Changing a nanobody against a Bacteroidales nucleotidyltransferase domain protein

A tryptophan, with its broad aromatic ring, stands among glutamates, tyrosines and arginines on a helical stretch of the target, a nucleotidyltransferase domain-containing protein from Bacteroidales. The binder was a nanobody, whose three variable loops are called CDR1, CDR2 and CDR3. All structures and outcomes here were computed, and none was measured in a laboratory.

Target sequence, possibly a single domain of the protein: MNNNHYCKTNTMKPQKNEQFLKQIKDTVTKTDPSAKIYLFGSRARGDAREDSDWDFLILDRHSKIPLEIQRKYRYPLYEIEWETGQVISTVIVSESKWEDPVFQVTPFFENIKKEGIIL

Starting nanobody: QVKLEESGGGLVQAGGSLRLSCAASGRTSSIHSMGWFRQTPGKERELVAAIHIKYGDTHYADSVKGRFTISRDNAKSTVYLQMNSLKPEDTAVYYCAAILTGSSYAYWGPGTQVTVSS

Structure prediction before any mutation:
């Protein structure tokens, strides 16, 4: 079987989605046990195509989220992208900003409240 | 769909340098990440270096940090792996790989042999 030229990473099926999401949660939790993670976008709505990206919101306990903190979350997730062939997009927001009333009237906040799935 | 083609492999003495190139063609605007993997007979492919196209982040295996540098050519959808201070244990087939947005799998090149003699 010639897999090099036609090799595909496994397409995600319902059972593999559960394992994938568990892997994401475990990885983010290892970076910071207090982090909260939401799946959003088409994967959360249930209208994703097989090749759709995976969108995650990470709530971090620090009031400021400098690039170094963002990289601590993203670098282990890049390894999962390469293992699975899946594109992982992250939005990283401080908990204090998440709780800010001005932020809570944004379309982004409303979409997470409407369709987001906590992991 | 993308096609990846590696070049620059060959035989080099320990302590020497090589530069690998990976040219991407096809739907290159969708490339999310590109990277280099290597494989020796009987072992699993291992990540050597990767670059995230959108964010510009680079990532290296511990065994090559400080010796290898991944870079890209903004104009040509080409990534490079500069390999310095080569060791016999760097001997492997090196594969270029890409992850595209809107795809559920990675694309791979055919590989190029790097042989480091002691």
């Amino acid at each position: 079987m010639n897999n090099n030229h036609y090799c595909k990473t496994n397409t995600m099926k319902p059972q593999k989605n559960e394992q994938f999401l568990k892997q994401i949660k475990d990885t983010v939790t290892k970076t910071d046990p207090s982090a909260k993670i939401y799946l959003f976008g088409s994967r959360a709505r249930g209208d994703a195509r097989e090749d759709s990206d995976w969108d995650f919101l990470i709530l971090d306990r620090h009031s400021k989220i400098p690039l170094e903190i963002q990289r601590k979350y993203r670098y282990p997730l890049y390894e999962i992208e390469w293992e699975t062939g899946q594109v992982i997009s992250t939005v990283i927001v401080s908990e204090s900003k998440w709780e800010d009333p001005v932020f809570q009237v944004t379309p982004f906040f409303e979409n997470i409240k409407k369709e987001g799935i906590i992991l | 769909q993308v096609k990846l083609e590696e070049s620059g492999g060959g035989l080099v003495q320990a302590g020497g340098s090589l530069r690998l190139s990976c040219a991407a063609s096809g739907r290159t605007s969708s490339i999310h990440s590109m990277g280099w993997f290597r494989q020796t007979p009987g072992k699993e492919r291992e990540l050597v270096a990767a670059i995230h196209i959108k964010y510009g982040d680079t990532h290296y295996a511990d065994s090559v940090k400080g010796r290898f540098t991944i870079s890209r050519d903004n104009a040509k959808s080409t990534v490079y792996l500069q390999m310095n201070s080569l060791k016999p244990e760097d001997t492997a087939v090196y594969y270029c790989a890409a992850i595209l947005t809107g795809s559920s799998y990675a694309y791979w090149g055919p590989g190029t042999q790097v042989t480091v003699s002691s």

Residues are numbered sequentially along each chain, without an antibody numbering scheme. Each variant was built on the working design, the best so far, and compared with it. The starting nanobody had no reliable modelled position on the target.

The first variant, p.Ser104Ala, removed a hydroxyl from CDR3, where the serine had no contacts that could be trusted. It came out behind in the prediction and was dropped. Its placement was just as uncertain, so the structure offered no explanation.

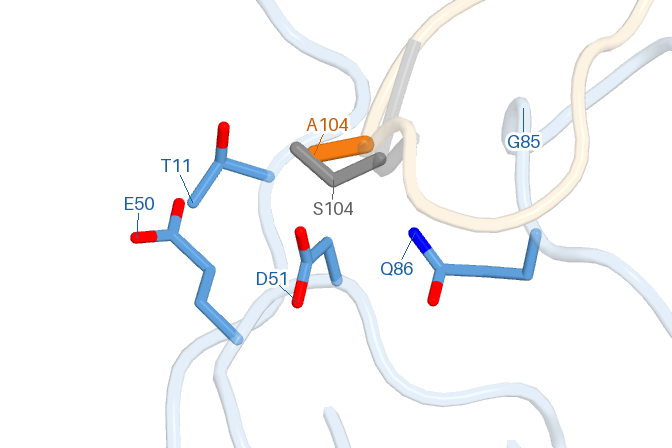
Close-up of p.Ser104Ala near target Glu50, Asp51 and Gln86, with the old side chain in gray, the new one in orange and target residues in blue. In every panel, a dashed line is a polar contact in that particular model; only those that persist from model to model count as bonds in the text.

Next door, p.Ser103Thr added a methyl branch to another serine with no established partner. This was predicted to impair binding. The nanobody still did not settle on a site, and the cause remained unclear.

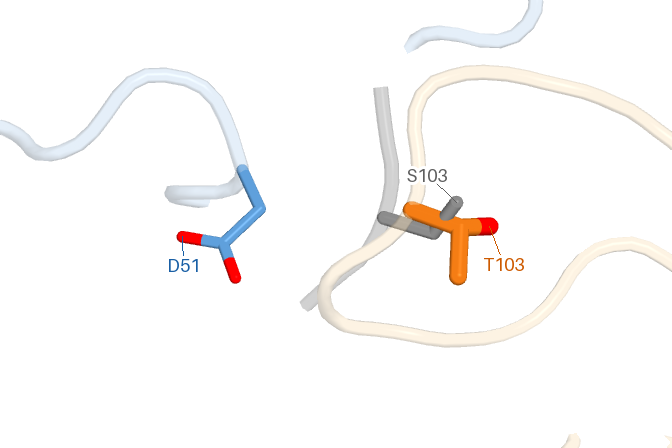
The change p.Ser103Thr beside target Asp51.

At the end of CDR1, p.Gly35Met put a long, flexible side chain on a glycine whose contacts were likewise unknown. The modelled interaction got weaker. With no dependable complex, the methionine could not be tied to any particular clash.

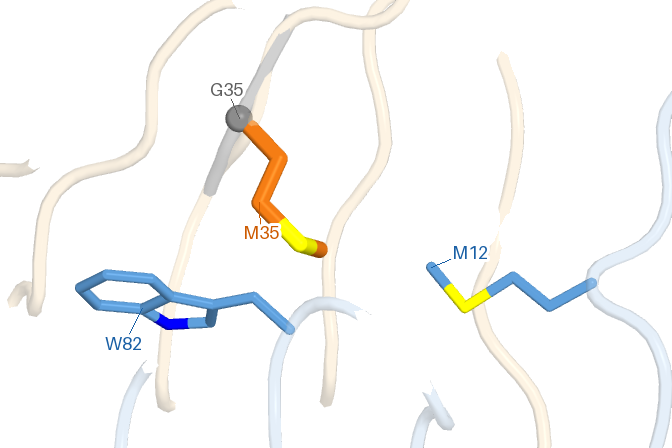
The change p.Gly35Met near target Met12 and Trp82, with the old binder laid onto the new pose.

The variant p.Asp57Trp/p.Gly102Tyr placed aromatic rings in CDR2 and CDR3, replacing residues that had no assignable contacts. The pair was expected to reduce affinity. Docking stayed uncertain and neither change could be singled out, so the starting sequence remained the working design.

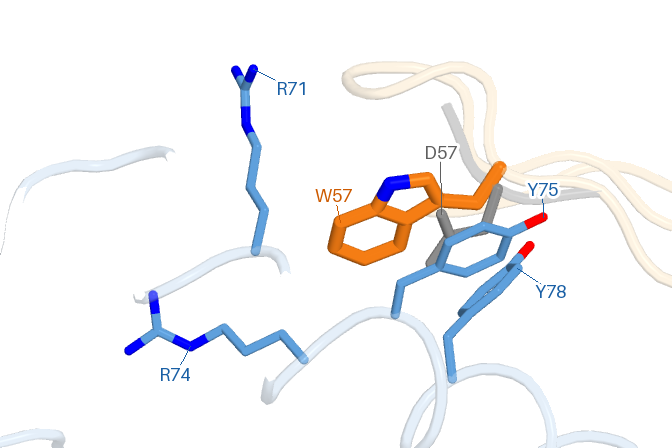
The change p.Asp57Trp near target Arg71, Arg74, Tyr75 and Tyr78, with the old binder laid onto the new pose.

With p.Ala106Lys, a CDR3 alanine without known partners became long and positively charged. The change was predicted to boost binding and was carried forward. The nanobody now had a credible position, with Lys106 lying against target Trp82 and hydrogen bonding to the backbone of Trp82 and Glu83. Lysine probably suited this spot because its hydrocarbon stem can cover a ring while its amino group reaches backbone carbonyls.

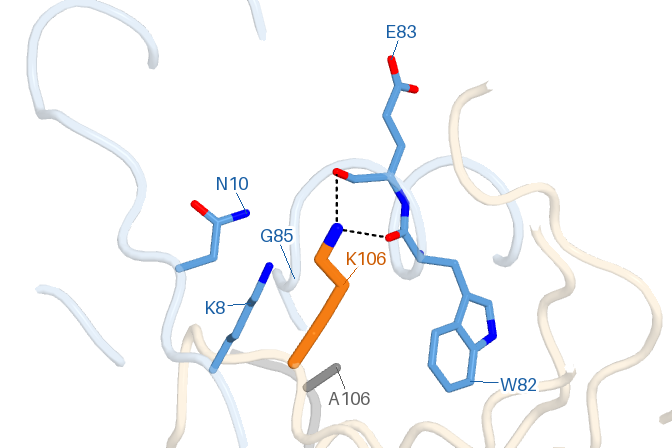
The change p.Ala106Lys with target Trp82, Glu83 and Gly85.

In this complex, binder Ser103 only grazed target Asp51, Gly85 and Val87, and p.Ser103Ile made it larger and hydrophobic. The variant came out behind in the prediction. It also lost its defined placement. Threonine and isoleucine both branch next to the backbone, which this loop may tolerate poorly, although neither gave a structure reliable enough to show it.

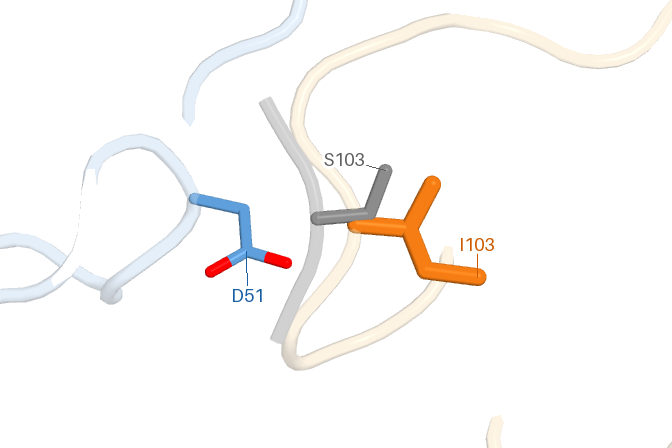
The change p.Ser103Ile beside target Asp51.

In CDR1, p.Ser33Ala took the hydroxyl off a residue resting against target Trp82. The modelled interaction became much stronger, and this became the working design. Ala33 kept the contact, while binder His32 now packed against target Glu81, and binder His52 hydrogen bonded to Glu81 and met Trp82. Burying a hydroxyl without a partner is costly, so a plain methyl probably let the surrounding loops close in on the ring.

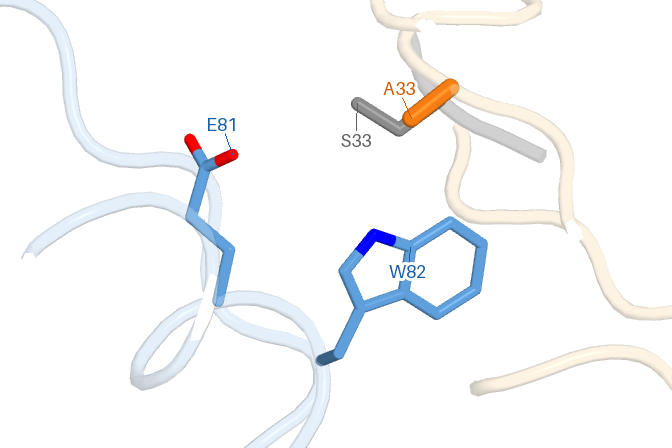
The change p.Ser33Ala with target Glu81 and Trp82.

The change p.Lys54Leu removed a positive charge from a CDR2 position that made no lasting contact with the target. Predicted binding was essentially unchanged, and the lysine stayed. Leucine found no partner either, as might be expected of a side chain outside the interface.

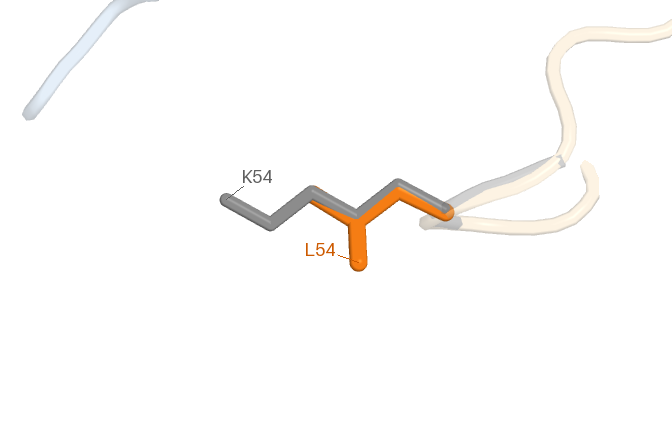
The change p.Lys54Leu, with no target residue close enough to draw.

Binder Asp57 in CDR2 formed a salt bridge with target Arg71, lay against Tyr75 and Tyr78, and hydrogen bonded to Tyr78. The change p.Asp57Asn kept its shape but removed its charge. This was predicted to diminish binding sharply. Asn57 held on to Tyr78 but lost Arg71 and Tyr75, while binder His52 left Trp82 and binder Tyr55 lost its hydrogen bond to target Arg74. New CDR3 contacts with target Tyr6, Cys7 and Thr9 did not make up for this. The negative charge appeared to anchor CDR2 along the helix.

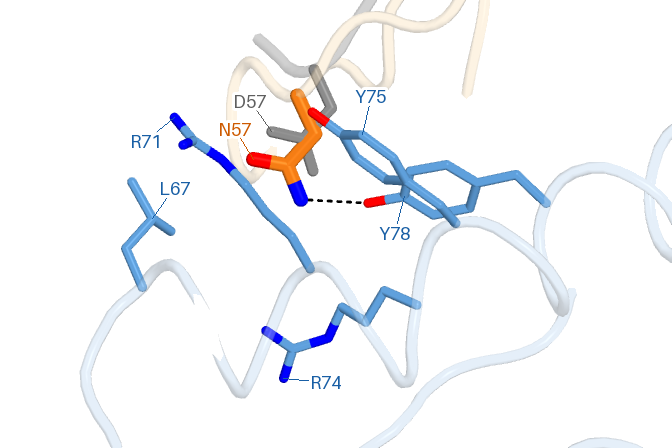
The change p.Asp57Asn with target Arg71, Arg74, Tyr75 and Tyr78.

Back in CDR3, p.Tyr105Arg replaced a ring that leaned on target Lys8. The variant was expected to enhance affinity and was adopted. Arg105 made a backbone-to-backbone hydrogen bond with target Gly85, binder Ser104 gained a bond to the backbone of Glu50, and Lys106 packed against Trp82 again. As the arginine side chain showed no specific pairing, the benefit may have come from reseating the loop, perhaps helped by this acidic surface.

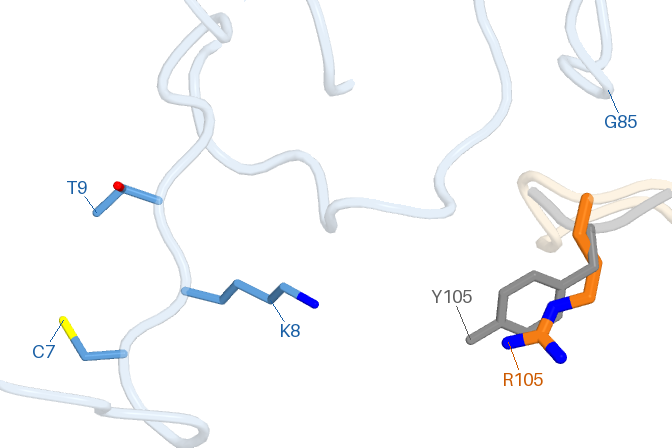
The change p.Tyr105Arg with target Cys7, Lys8, Thr9 and Gly85.

On this updated background, p.Lys54Leu was tried again, with the lysine still lacking a steady partner. This time it came out far behind in the prediction. Leucine made no stable contact, yet the binder lost His52 against Trp82, Tyr55 bonding to Arg74, and Ser104 bonding to Glu50. Nothing at position 54 explained these losses, but the same change had evidently fared differently in two closely related designs.

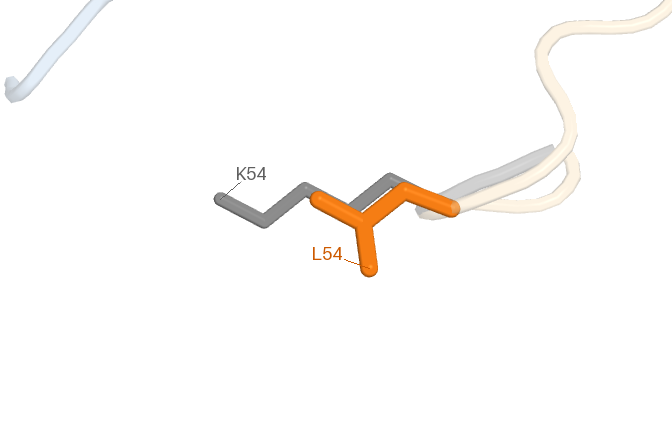
The change p.Lys54Leu on the Arg105 background, with no target residue in drawing range.

The variant p.Ser104Arg/p.Arg105Lys altered adjacent CDR3 residues. Ser104 had touched target Asp51 and hydrogen bonded to Gln86 and the Glu50 backbone, while Arg105 had paired with the Gly85 backbone. Together the changes were predicted to impair binding. Arg104 added a salt bridge to Glu50 but gave up Gln86, Lys105 merely brushed Gly85, and binder Ser103 lost its backbone bond to Asp51. The backbone pairing may have been worth more than the new salt bridge, though the two changes were not separated.

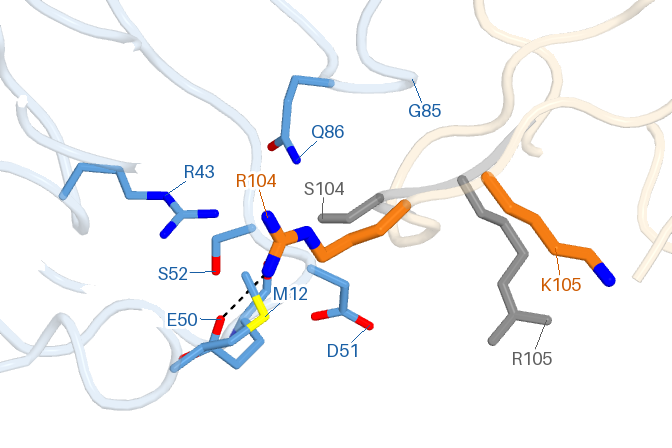
The variant p.Ser104Arg/p.Arg105Lys with target Glu50, Asp51, Gly85 and Gln86.

Binder Gly102 hydrogen bonded through its backbone to target Asp53, and p.Gly102Pro stiffened this part of CDR3. The modelled interaction weakened. Pro102 rested on Asp51 instead, binder Thr101 picked up Asp53 and Val87, and Arg105 lost its bond to Gly85. Proline has no backbone NH to donate and restricts the chain, which probably pulled the loop out of alignment.

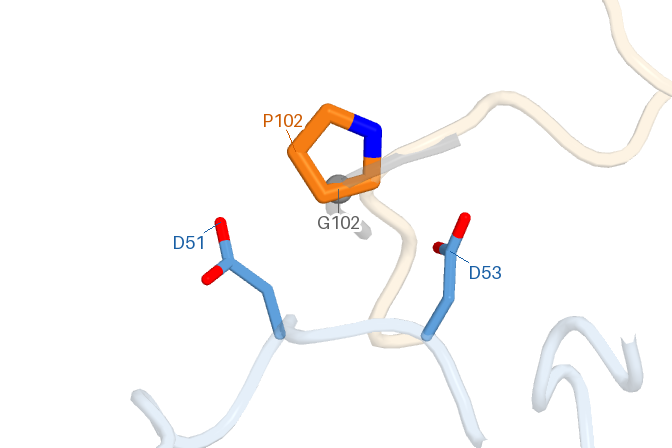
The change p.Gly102Pro with target Asp51 and Asp53.

In p.Ala50Gly/p.Gly102Lys, a CDR2 alanine touching target Trp82 lost its methyl, and the glycine bonded to Asp53 gained a side chain. The prediction stayed about level, so neither was kept. Lys102 preserved the backbone bond, and binder Ile99 reached Gly85. However, Gly50 hardly met Trp82, binder Ala97 and Lys106 stopped packing against it, and binder Thr58 lost its bond to Tyr75. Gains and losses may have cancelled.

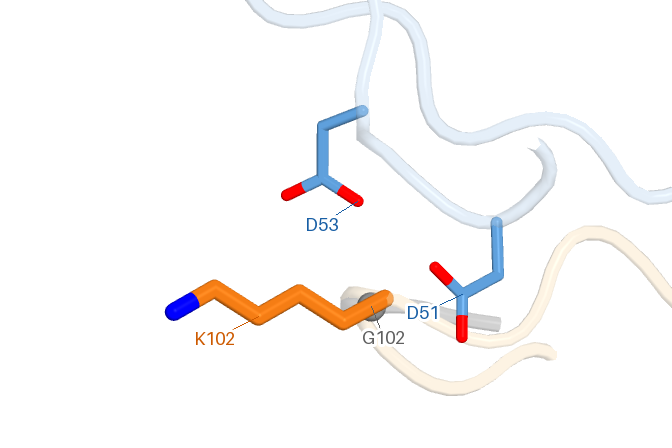
The change p.Gly102Lys with target Asp51 and Asp53.

The change p.Thr58Phe enlarged a CDR2 residue whose backbone hydrogen bonded to target Tyr75. It made no real difference to predicted binding and was set aside. Phe58 kept that bond, which needs no particular side chain. Binder Lys54 gained a hydrogen bond to target Ser89, and Tyr55 traded its bond to Arg74 for packing against Tyr78.

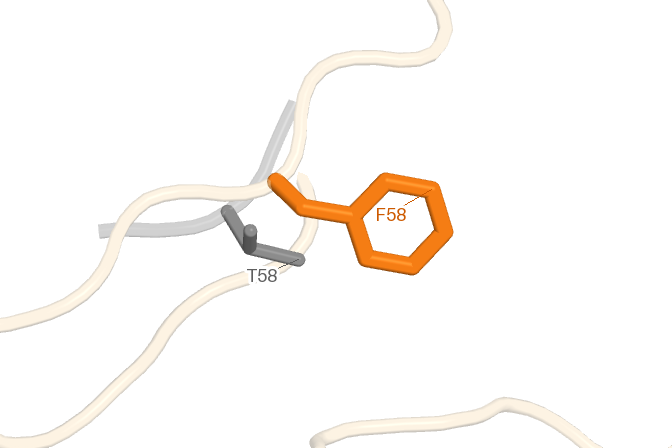
The change p.Thr58Phe, with no target residue near enough to show.

The CDR3 variant p.Ile99Leu/p.Ser104Ala reshaped an isoleucine lying against target Glu81 and Trp82, and trimmed the serine that contacted Glu50, Asp51 and Gln86. It was predicted to improve binding and became the working design. Leu99 kept both neighbours and also reached Gly85, while Ala104 retained only the packing on Asp51. Leucine may have fitted better beside the tryptophan, but credit could not be divided. The earlier test of p.Ser104Ala alone had used a different, poorly placed background.

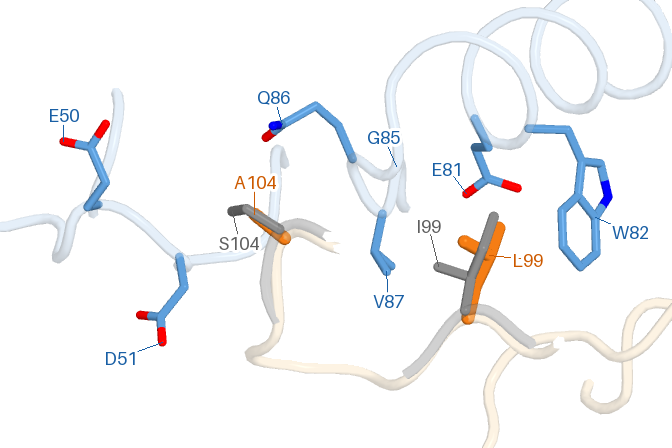
The variant p.Ile99Leu/p.Ser104Ala with target Glu50, Asp51, Glu81, Trp82, Gly85 and Gln86.

That design, p.Ser33Ala/p.Ile99Leu/p.Ser104Ala/p.Tyr105Arg/p.Ala106Lys, was the best overall. It had a confidently modelled interface and came out far ahead of the start in the prediction.

Final nanobody: QVKLEESGGGLVQAGGSLRLSCAASGRTSSIHAMGWFRQTPGKERELVAAIHIKYGDTHYADSVKGRFTISRDNAKSTVYLQMNSLKPEDTAVYYCAALLTGSARKYWGPGTQVTVSS

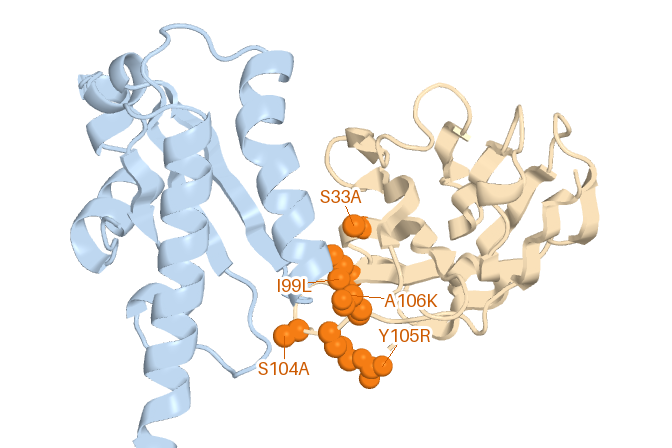
The whole final complex, with the target in pale blue, the binder in pale orange and side chains differing from the start as orange spheres.

The predictions favored, above all, a close and mostly nonpolar enclosure for target Trp82. It was built from small alanines at binder positions 33, 50 and 97, framework Phe37 and Leu47, His52, Leu99 and the stem of Lys106, whose tip bonded to the target backbone. Beside it, His32 and His52 hydrogen bonded to target Glu81. Further along the helix, the models favored a negative charge at binder position 57 facing Arg71, Tyr75 and Tyr78, supported by Tyr55 against Arg74.

Against the target's loops, the predictions favored CDR3 backbone bonds, from Gly102 to Arg49 and Asp53, from Ser103 to Asp51, and from Arg105 to Gly85, with a small residue at 104. They argued against a hydroxyl at 33, a neutral residue at 57, proline at 102, branched side chains at 103, and gaining a salt bridge at the expense of backbone pairing. Even Lys54, with no steady contact, could not safely be swapped for leucine in every background.